# A helical minibinder against a type VI secretion system protein

The target is a type VI secretion system protein from Rhodospirillales: MPLRRSYAALALALLLGACADKPAAWLNTVSFDVALAANDSTPVAIDVVSIRDKALVGQLLTLSAADWFAKREQYRRDHPSTLDIASWELVPGQKLKAQLPSDREAAWAILVYANYAASGPHRLRVPDTRTLSLTVGDKDVELAP

The starting design is a 67-residue minibinder: SVEEESEQFLRDFEEAVRGMTDLKEIRLKFYEMLADFQEYLIPRIGPERASAVVRALTKWFVRNVLQ

Predicted starting complex, target first:
């Protein structure tokens, strides 16, 4: 019976070492705190994008916010059931707490794109949290403490 | 309607800034009022439509007040 013990230990190690490769991202609320000087004191468009197709995660992680905003209508048409896009136009000095639409499934990733005029990726991957706080700073978006 | 409420917003803004001469002060008032209006609109028409209204009003402000 030593082979069964070896298989049991290997099977247990595989089960314990096998991280669930499944969507686990859930986000219910987003809070925005917009600096008075954000984006040279002009509004910032922000998209929160929930990705329900694992194959898209790597692709969207290569896009700057400028790329995303230029292409998002095509992404919306190509992936109508697997991308959820929540959009806000945030104004300098605004503090806003927003509810995201009810999700039926967890996402593989949730990204924030902030449409600053300054160069830079202006993209965040949302950590595992149900509530997200963002600082919309002068020249970039950041996770708030 | 959203159009009627947006026109009322603009009238309220024009009244609120009556007598102001400092463009920076006027700009801050506009964004203060616009943020309140967006928060009013979100539960009524949803965040996406509210953002579209905010974008349209901001374009109006740039065209008609700042230029």
């Amino acid at each position: 019976m030593p082979l069964r013990r070896s298989y049991a230990a290997l099977a247990l190690a595989l089960l314990l070492g096998a991280c669930a490769d499944k969507p686990a991202a859930w986000l219910n609320t987003v809070s925005f705190d917009v600096a008075l000087a954000a984006n040279d004191s002009t509004p910032v468009a922000i998209d929160v994008v929930s990705i329900r197709d694992k194959a898209l995660v790597g692709q969207l992680l290569t896009l700057s916010a400028a790329d995303w905003f230029a292409k998002r209508e095509q992404y919306r048409r190509d992936h109508p059931s697997t991308l959820d896009i929540a959009s806000w136009e945030l104004v300098p000095g605004q503090k806003l707490k927003a509810q995201l639409p009810s999700d039926r499934e967890a996402a593989w990733a949730i990204l924030v794109y902030a449409n600053y005029a300054a160069s830079g990726p202006h993209r965040l991957r949302v950590p595992d949290t149900r509530t997200l706080s963002l600082t919309v700073g002068d020249k970039d978006v950041e996770l708030a403490p | 309607s959203v159009e009627e409420e947006s026109e009322q917003f603009l009238r309220d803004f024009e009244e609120a800034v009556r007598g102001m001469t400092d463009l920076k002060e006027i700009r801050l008032k506009f964004y203060e009022m616009l943020a309140d209006f967006q928060e009013y609109l979100i539960p009524r028409i949803g965040p996406e439509r509210a953002s579209a209204v905010v974008r349209a009003l901001t374009k109006w402000f740039v065209r008609n007040v700042l230029q």

The site combines strand residues of the target, including W88, E89, Q94 and L96, with its loop residues S41, P43, V91 and P92. On the binder's second helix, Y31 and L34 lie against the loops, A35 and Q38 meet target Q94, and E39 and I42 rest on target L96. The third helix gathers S51, V54 and R55 around target E89 and sets T58 against target P43.

Every structure and every change in binding described here is computed, with nothing measured. Each variant makes one or more substitutions in the running best, initially the starting design, and is compared with it.

## The third helix and target E89

R55→K is expected to hurt binding. The binder's arginine lies against target E89 and forms a salt bridge with it, although it also sits near the positive charge of target R72. With lysine, the binder cannot be placed reliably. The charge is unchanged, so arginine's longer reach or its broad guanidinium group may be what matters.

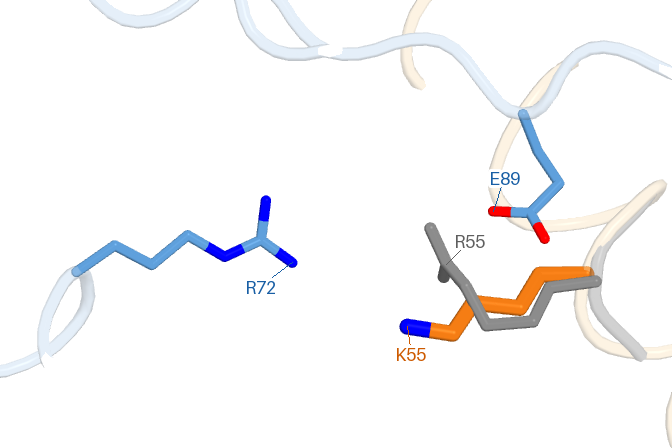
R55→K near target R72 and E89, with the old side chain in gray, the new one in orange and target residues in blue. Each close-up shows one of several predicted models, with close polar atoms joined by dashes; only those that persist from model to model count as bonds in the text.

F61→L is predicted to be beneficial and becomes the running best. Neither side chain at this third-helix position makes a lasting contact with the target, so the interface contacts do not explain the gain.

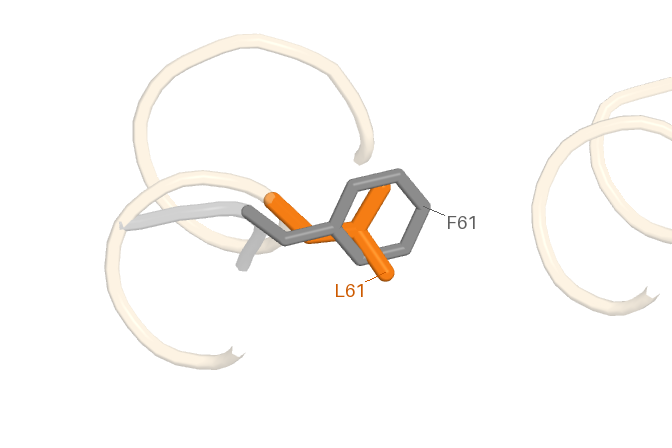
F61→L, with no target residue close enough to be drawn.

R27→P + V54→L is strongly disfavored by the calculation. Binder R27 only grazes target D40 and S41, while V54 sits against target E89, and the variant has no dependable bound arrangement. Proline could disrupt the second helix, or leucine could crowd the glutamate, but the two effects cannot be separated.

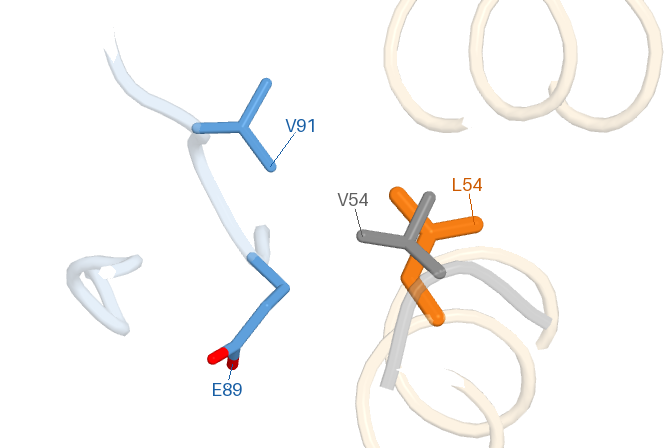
V54→L beside target E89 and V91.

## Along the target's strands

Q38→N + S51→K is expected to be a much weaker binder. Both original residues hydrogen bond to the backbone of target E89, and Q38 also bonds to target Q94. How the variant would sit is uncertain. A long lysine may not fit where serine approaches the strand so closely, though the shortened amide could also contribute.

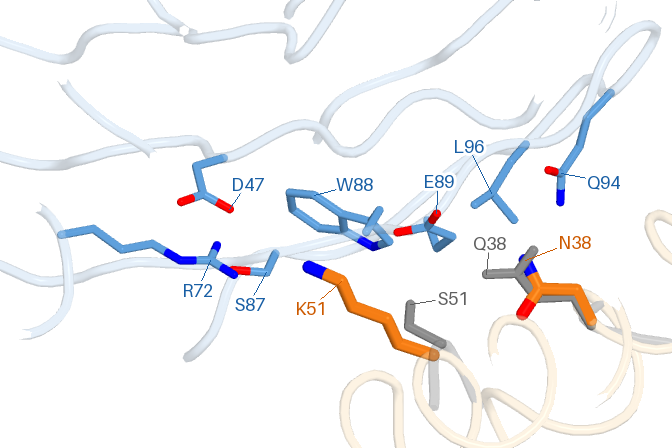
Q38→N + S51→K laid onto the earlier design's pose, near target residues including W88, E89 and Q94.

E14→R + E39→A is predicted to be harmful. Position 14, on the binder's first helix, has no persistent target contact before or after. At position 39, alanine gives up the glutamate's packing against target L96. That loss is a plausible cause, although the pair also makes the binder's net charge more positive.

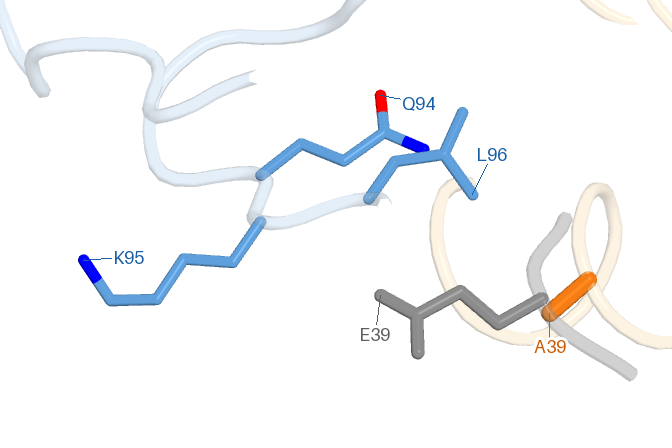
E39→A opposite target Q94, K95 and L96.

S51→A is expected to help, and it joins F61→L in the running best. The serine's hydrogen bond to the backbone of target E89 disappears, while alanine nestles against both W88 and E89 of the target. A hydroxyl must shed water to enter an interface, and here a small nonpolar contact may be worth more than the bond it replaces.

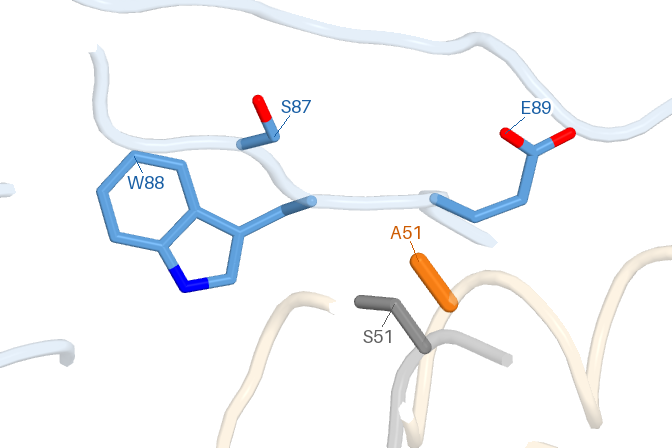
S51→A beside target S87, W88 and E89.

## The loop patch and the strand side chains

Y31→Q + L34→E is predicted to be highly deleterious. Binder Y31 covers target P43, V91 and P92, and L34 adds to the cover over that valine. No convincing complex emerges with the replacements. Prolines and valine form a nonpolar patch, which probably offers little to an amide or a carboxylate, though either substitution could dominate.

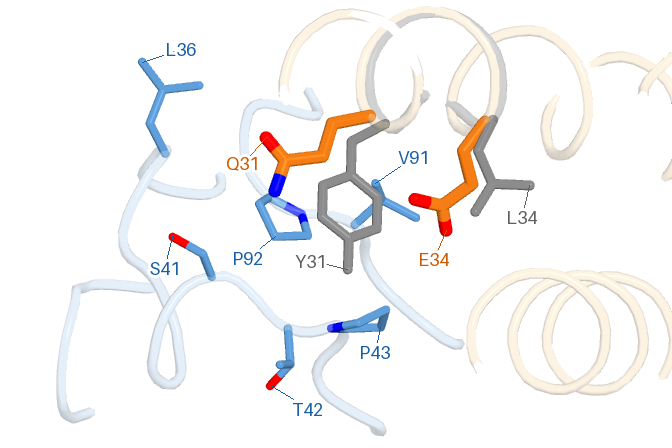
Y31→Q + L34→E laid onto the earlier design's pose, around target P43, V91 and P92.

R55→A is expected to hurt badly. Alanine can neither form the arginine's salt bridge with target E89 nor stretch alongside it, and the binder's position becomes uncertain. Any relief from removing a positive charge near target R72 appears too small to compensate.

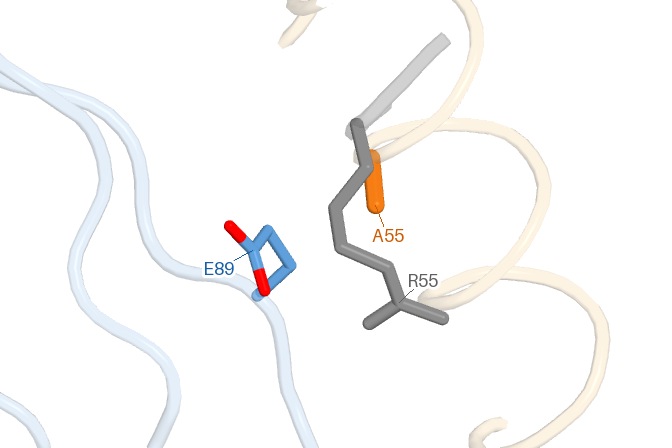
R55→A facing target E89.

With I42→Y, the design is expected to be a far weaker binder. The second-helix isoleucine makes an aliphatic contact with target L96, whereas the tyrosine variant finds no reliable placement. A long, rigid ring with a polar tip may be the wrong shape for this spot.

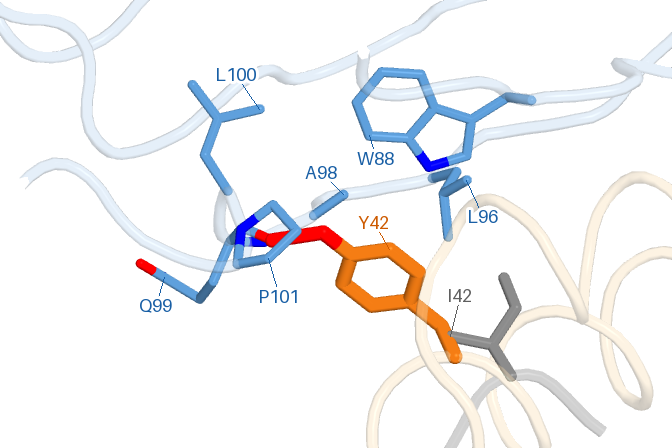
I42→Y among target W88, L96 and A98 through P101.

Y31→I is heavily disfavored by the calculation. The tyrosine spans target P43, V91 and P92, and without it the complex is poorly defined. Since isoleucine is nonpolar, hydrophobicity alone seems insufficient. Flat aromatic faces stack well on proline rings, which a compact branched side chain cannot imitate.

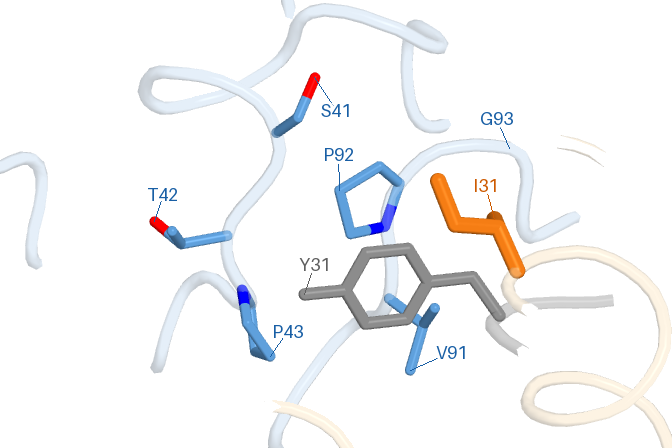
Y31→I at the target loops carrying P43, V91 and P92.

R55→Y is predicted to be very harmful. Tyrosine still lies against target E89, but the salt bridge is gone. Taken with lysine and alanine, this suggests that the position needs arginine's combination of charge and shape.

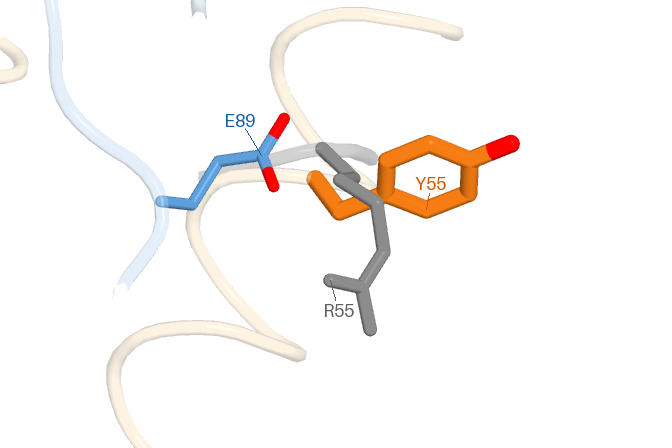
R55→Y next to target E89.

Y31→W + A51→I is expected to hurt considerably. Tryptophan keeps the loop contacts and adds target S41, while isoleucine adds target S87 to alanine's partners. Elsewhere, however, binder I42 loses target L96, and binder R55 comes close to the like charge of target R72. One or both larger side chains may shift the whole binder, gaining local contact at the expense of overall fit.

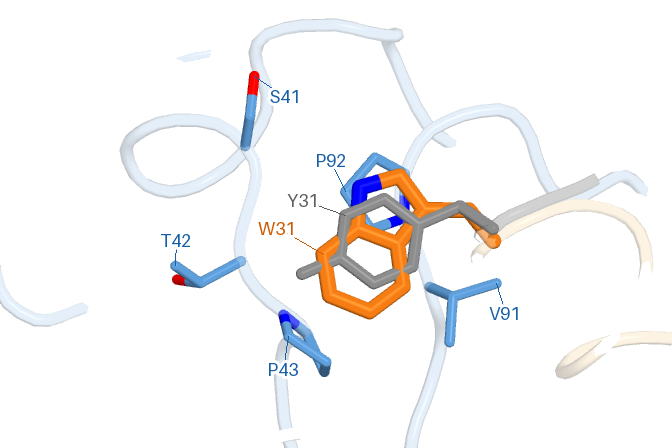
Y31→W against target S41, T42, P43, V91 and P92.

## Around target Q94 and E89

Q38→G + R55→K is predicted to be severely deleterious, and no trustworthy pose remains. Glycine removes the amide that bonds to target Q94 and the backbone of target E89, and it also tends to loosen helices. Lysine was already disfavored alone in the starting design, so the loss cannot be assigned wholly to glycine.

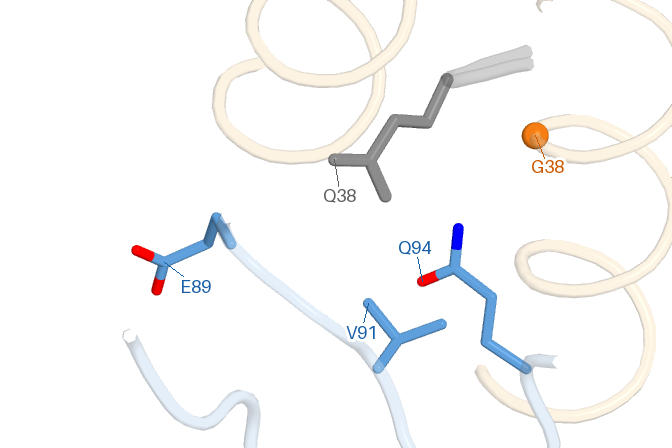
Q38→G near target E89, V91 and Q94.

Q38→N + E39→N is expected to be a much stronger binder, and both substitutions enter the running best. Binder N38 preserves the hydrogen bonds to target Q94 and the E89 backbone, and now also presses against Q94. Binder N39 trades the old contact with target L96 for packing on target Q94 and hydrogen bonds to that residue and the backbone of target K95. Binder A51 loses its contact with target W88.

Asparagine can both donate and accept hydrogen bonds, and the adjacent short amides seem well matched to the strands' polar groups. Q38→N fared very poorly alongside S51→K, so its partner or background appears to matter, and neither asparagine is tested alone.

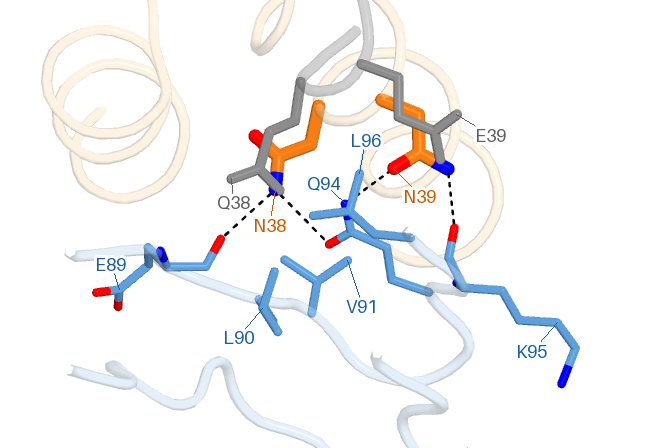
Q38→N + E39→N along target E89, Q94, K95 and L96.

A35→D is strongly disfavored by the calculation. The binder's alanine tucks against target Q94, one helical turn from the new asparagines. With aspartate, there is no clear docking position, perhaps because a larger, charged group would have to be buried in a tight space.

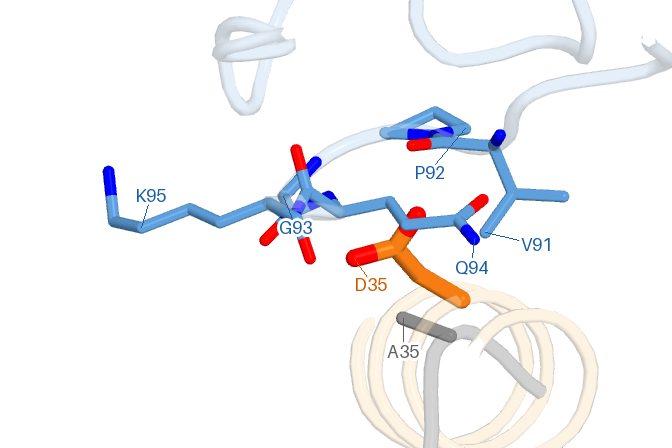
A35→D laid onto the earlier design's pose, beside target V91 through K95.

A51→W is expected to hurt a great deal. Alanine sits against target E89, while the tryptophan variant cannot be positioned with confidence. Limited room beside the strand would explain this, and would also fit the paired variants that put lysine or isoleucine here.

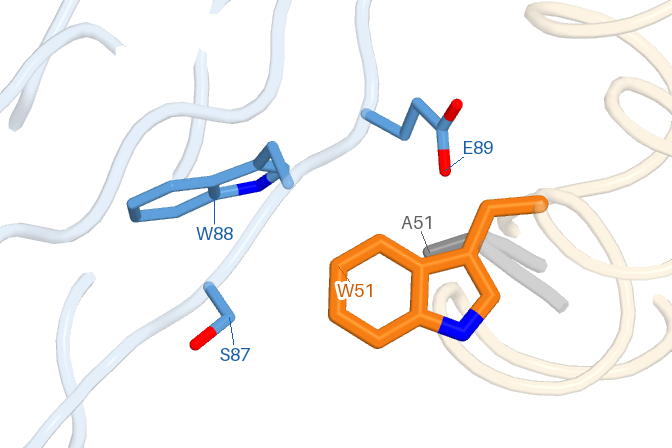
A51→W near target S87, W88 and E89.

N38→Q + V54→A is predicted to be deleterious. Glutamine keeps the bond to the backbone of target E89 but loses the asparagine's hydrogen bond and packing with target Q94, and binder N39 stops packing there too. Alanine at 54 still touches target E89. The contacts point toward position 38, although trimming the valine may share the blame.

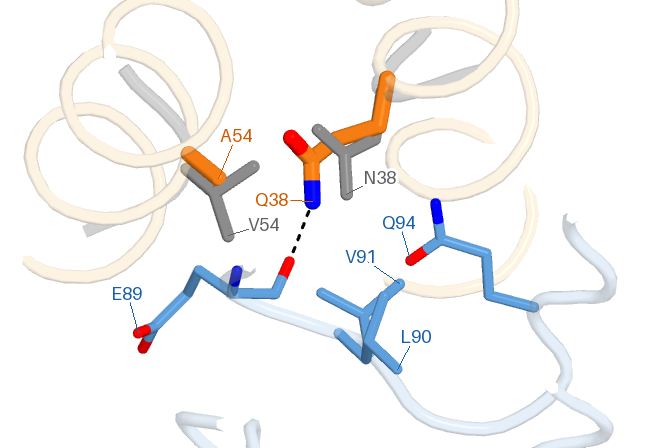
N38→Q + V54→A with target E89, L90, V91 and Q94.

A35→T + N39→W is expected to be a far weaker binder, with no well-defined bound pose. Both original residues lie against target Q94, and N39 also hydrogen bonds to it and to the backbone of target K95. Threonine may crowd the alanine's space, and tryptophan is unlikely to reproduce the amide's bonds. Either could account for the result.

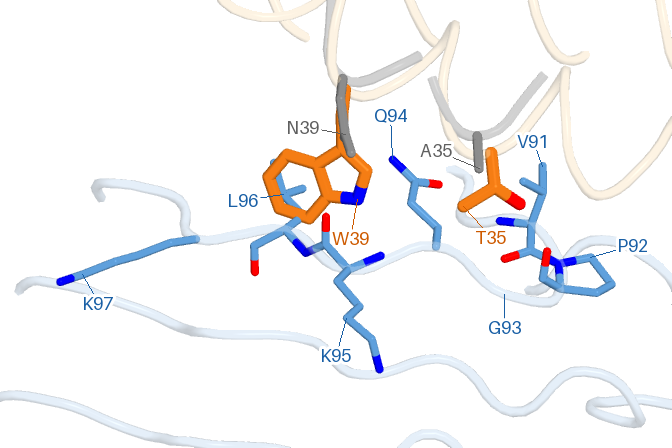
A35→T + N39→W laid onto the earlier design's pose, near target residues including Q94, K95 and L96.

## Over the target's prolines

Y31→F is predicted to be neutral, so the running best keeps its tyrosine. Phenylalanine covers the same target residues, P43, V91 and P92. Binder R27 also gains a hydrogen bond to the backbone of target D40 and a contact with target S41, without a clear net benefit. The ring seems to do the work at position 31, with the hydroxyl dispensable.

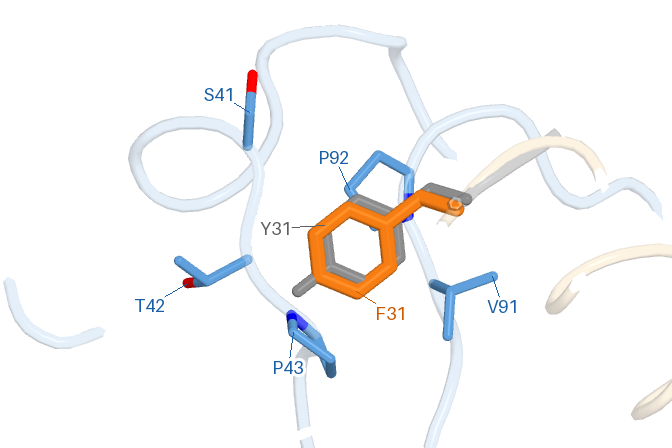
Y31→F over target P43, V91 and P92, with target S41 and T42 nearby.

## The whole interface

The overall best design carries Q38→N + E39→N + S51→A + F61→L and is expected to be a much stronger binder than the start. Its interface is confidently modelled and includes binder P47 against target W88.

Its sequence is: SVEEESEQFLRDFEEAVRGMTDLKEIRLKFYEMLADFNNYLIPRIGPERAAAVVRALTKWLVRNVLQ

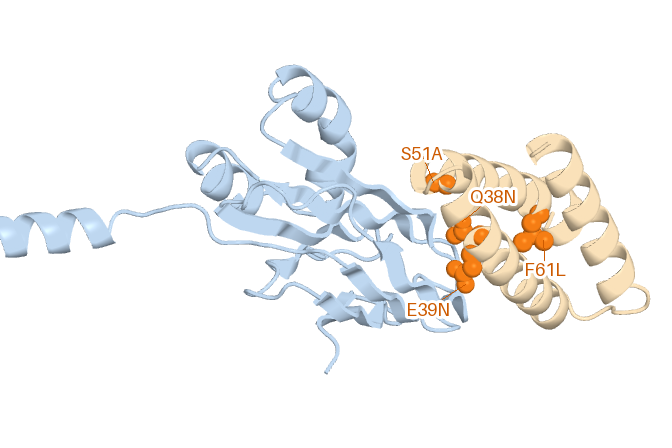
The final complex, with the target in pale blue, the binder in pale orange and the side chains that differ from the start as orange spheres.

The predictions favor a binder that covers the target's P43, V91 and P92 with tyrosine or phenylalanine at position 31, supported by L34 and T58. Along the strands, they favor the short amides of N38 and N39 together, bonding to target Q94 and the backbones of target E89 and K95. Arginine at 55 is the preferred partner for the side chain of target E89, with binder V54 alongside, and isoleucine at 42 suits target L96. Leucine at 61 is also favored, for reasons the contacts do not reveal.

Where the helices come close to the target, at binder positions 35 and 51, the predictions favor alanine. They argue against bulk or charge at those spots, a tyrosine at 42, nonaromatic residues at 31, and trading R55 even for lysine.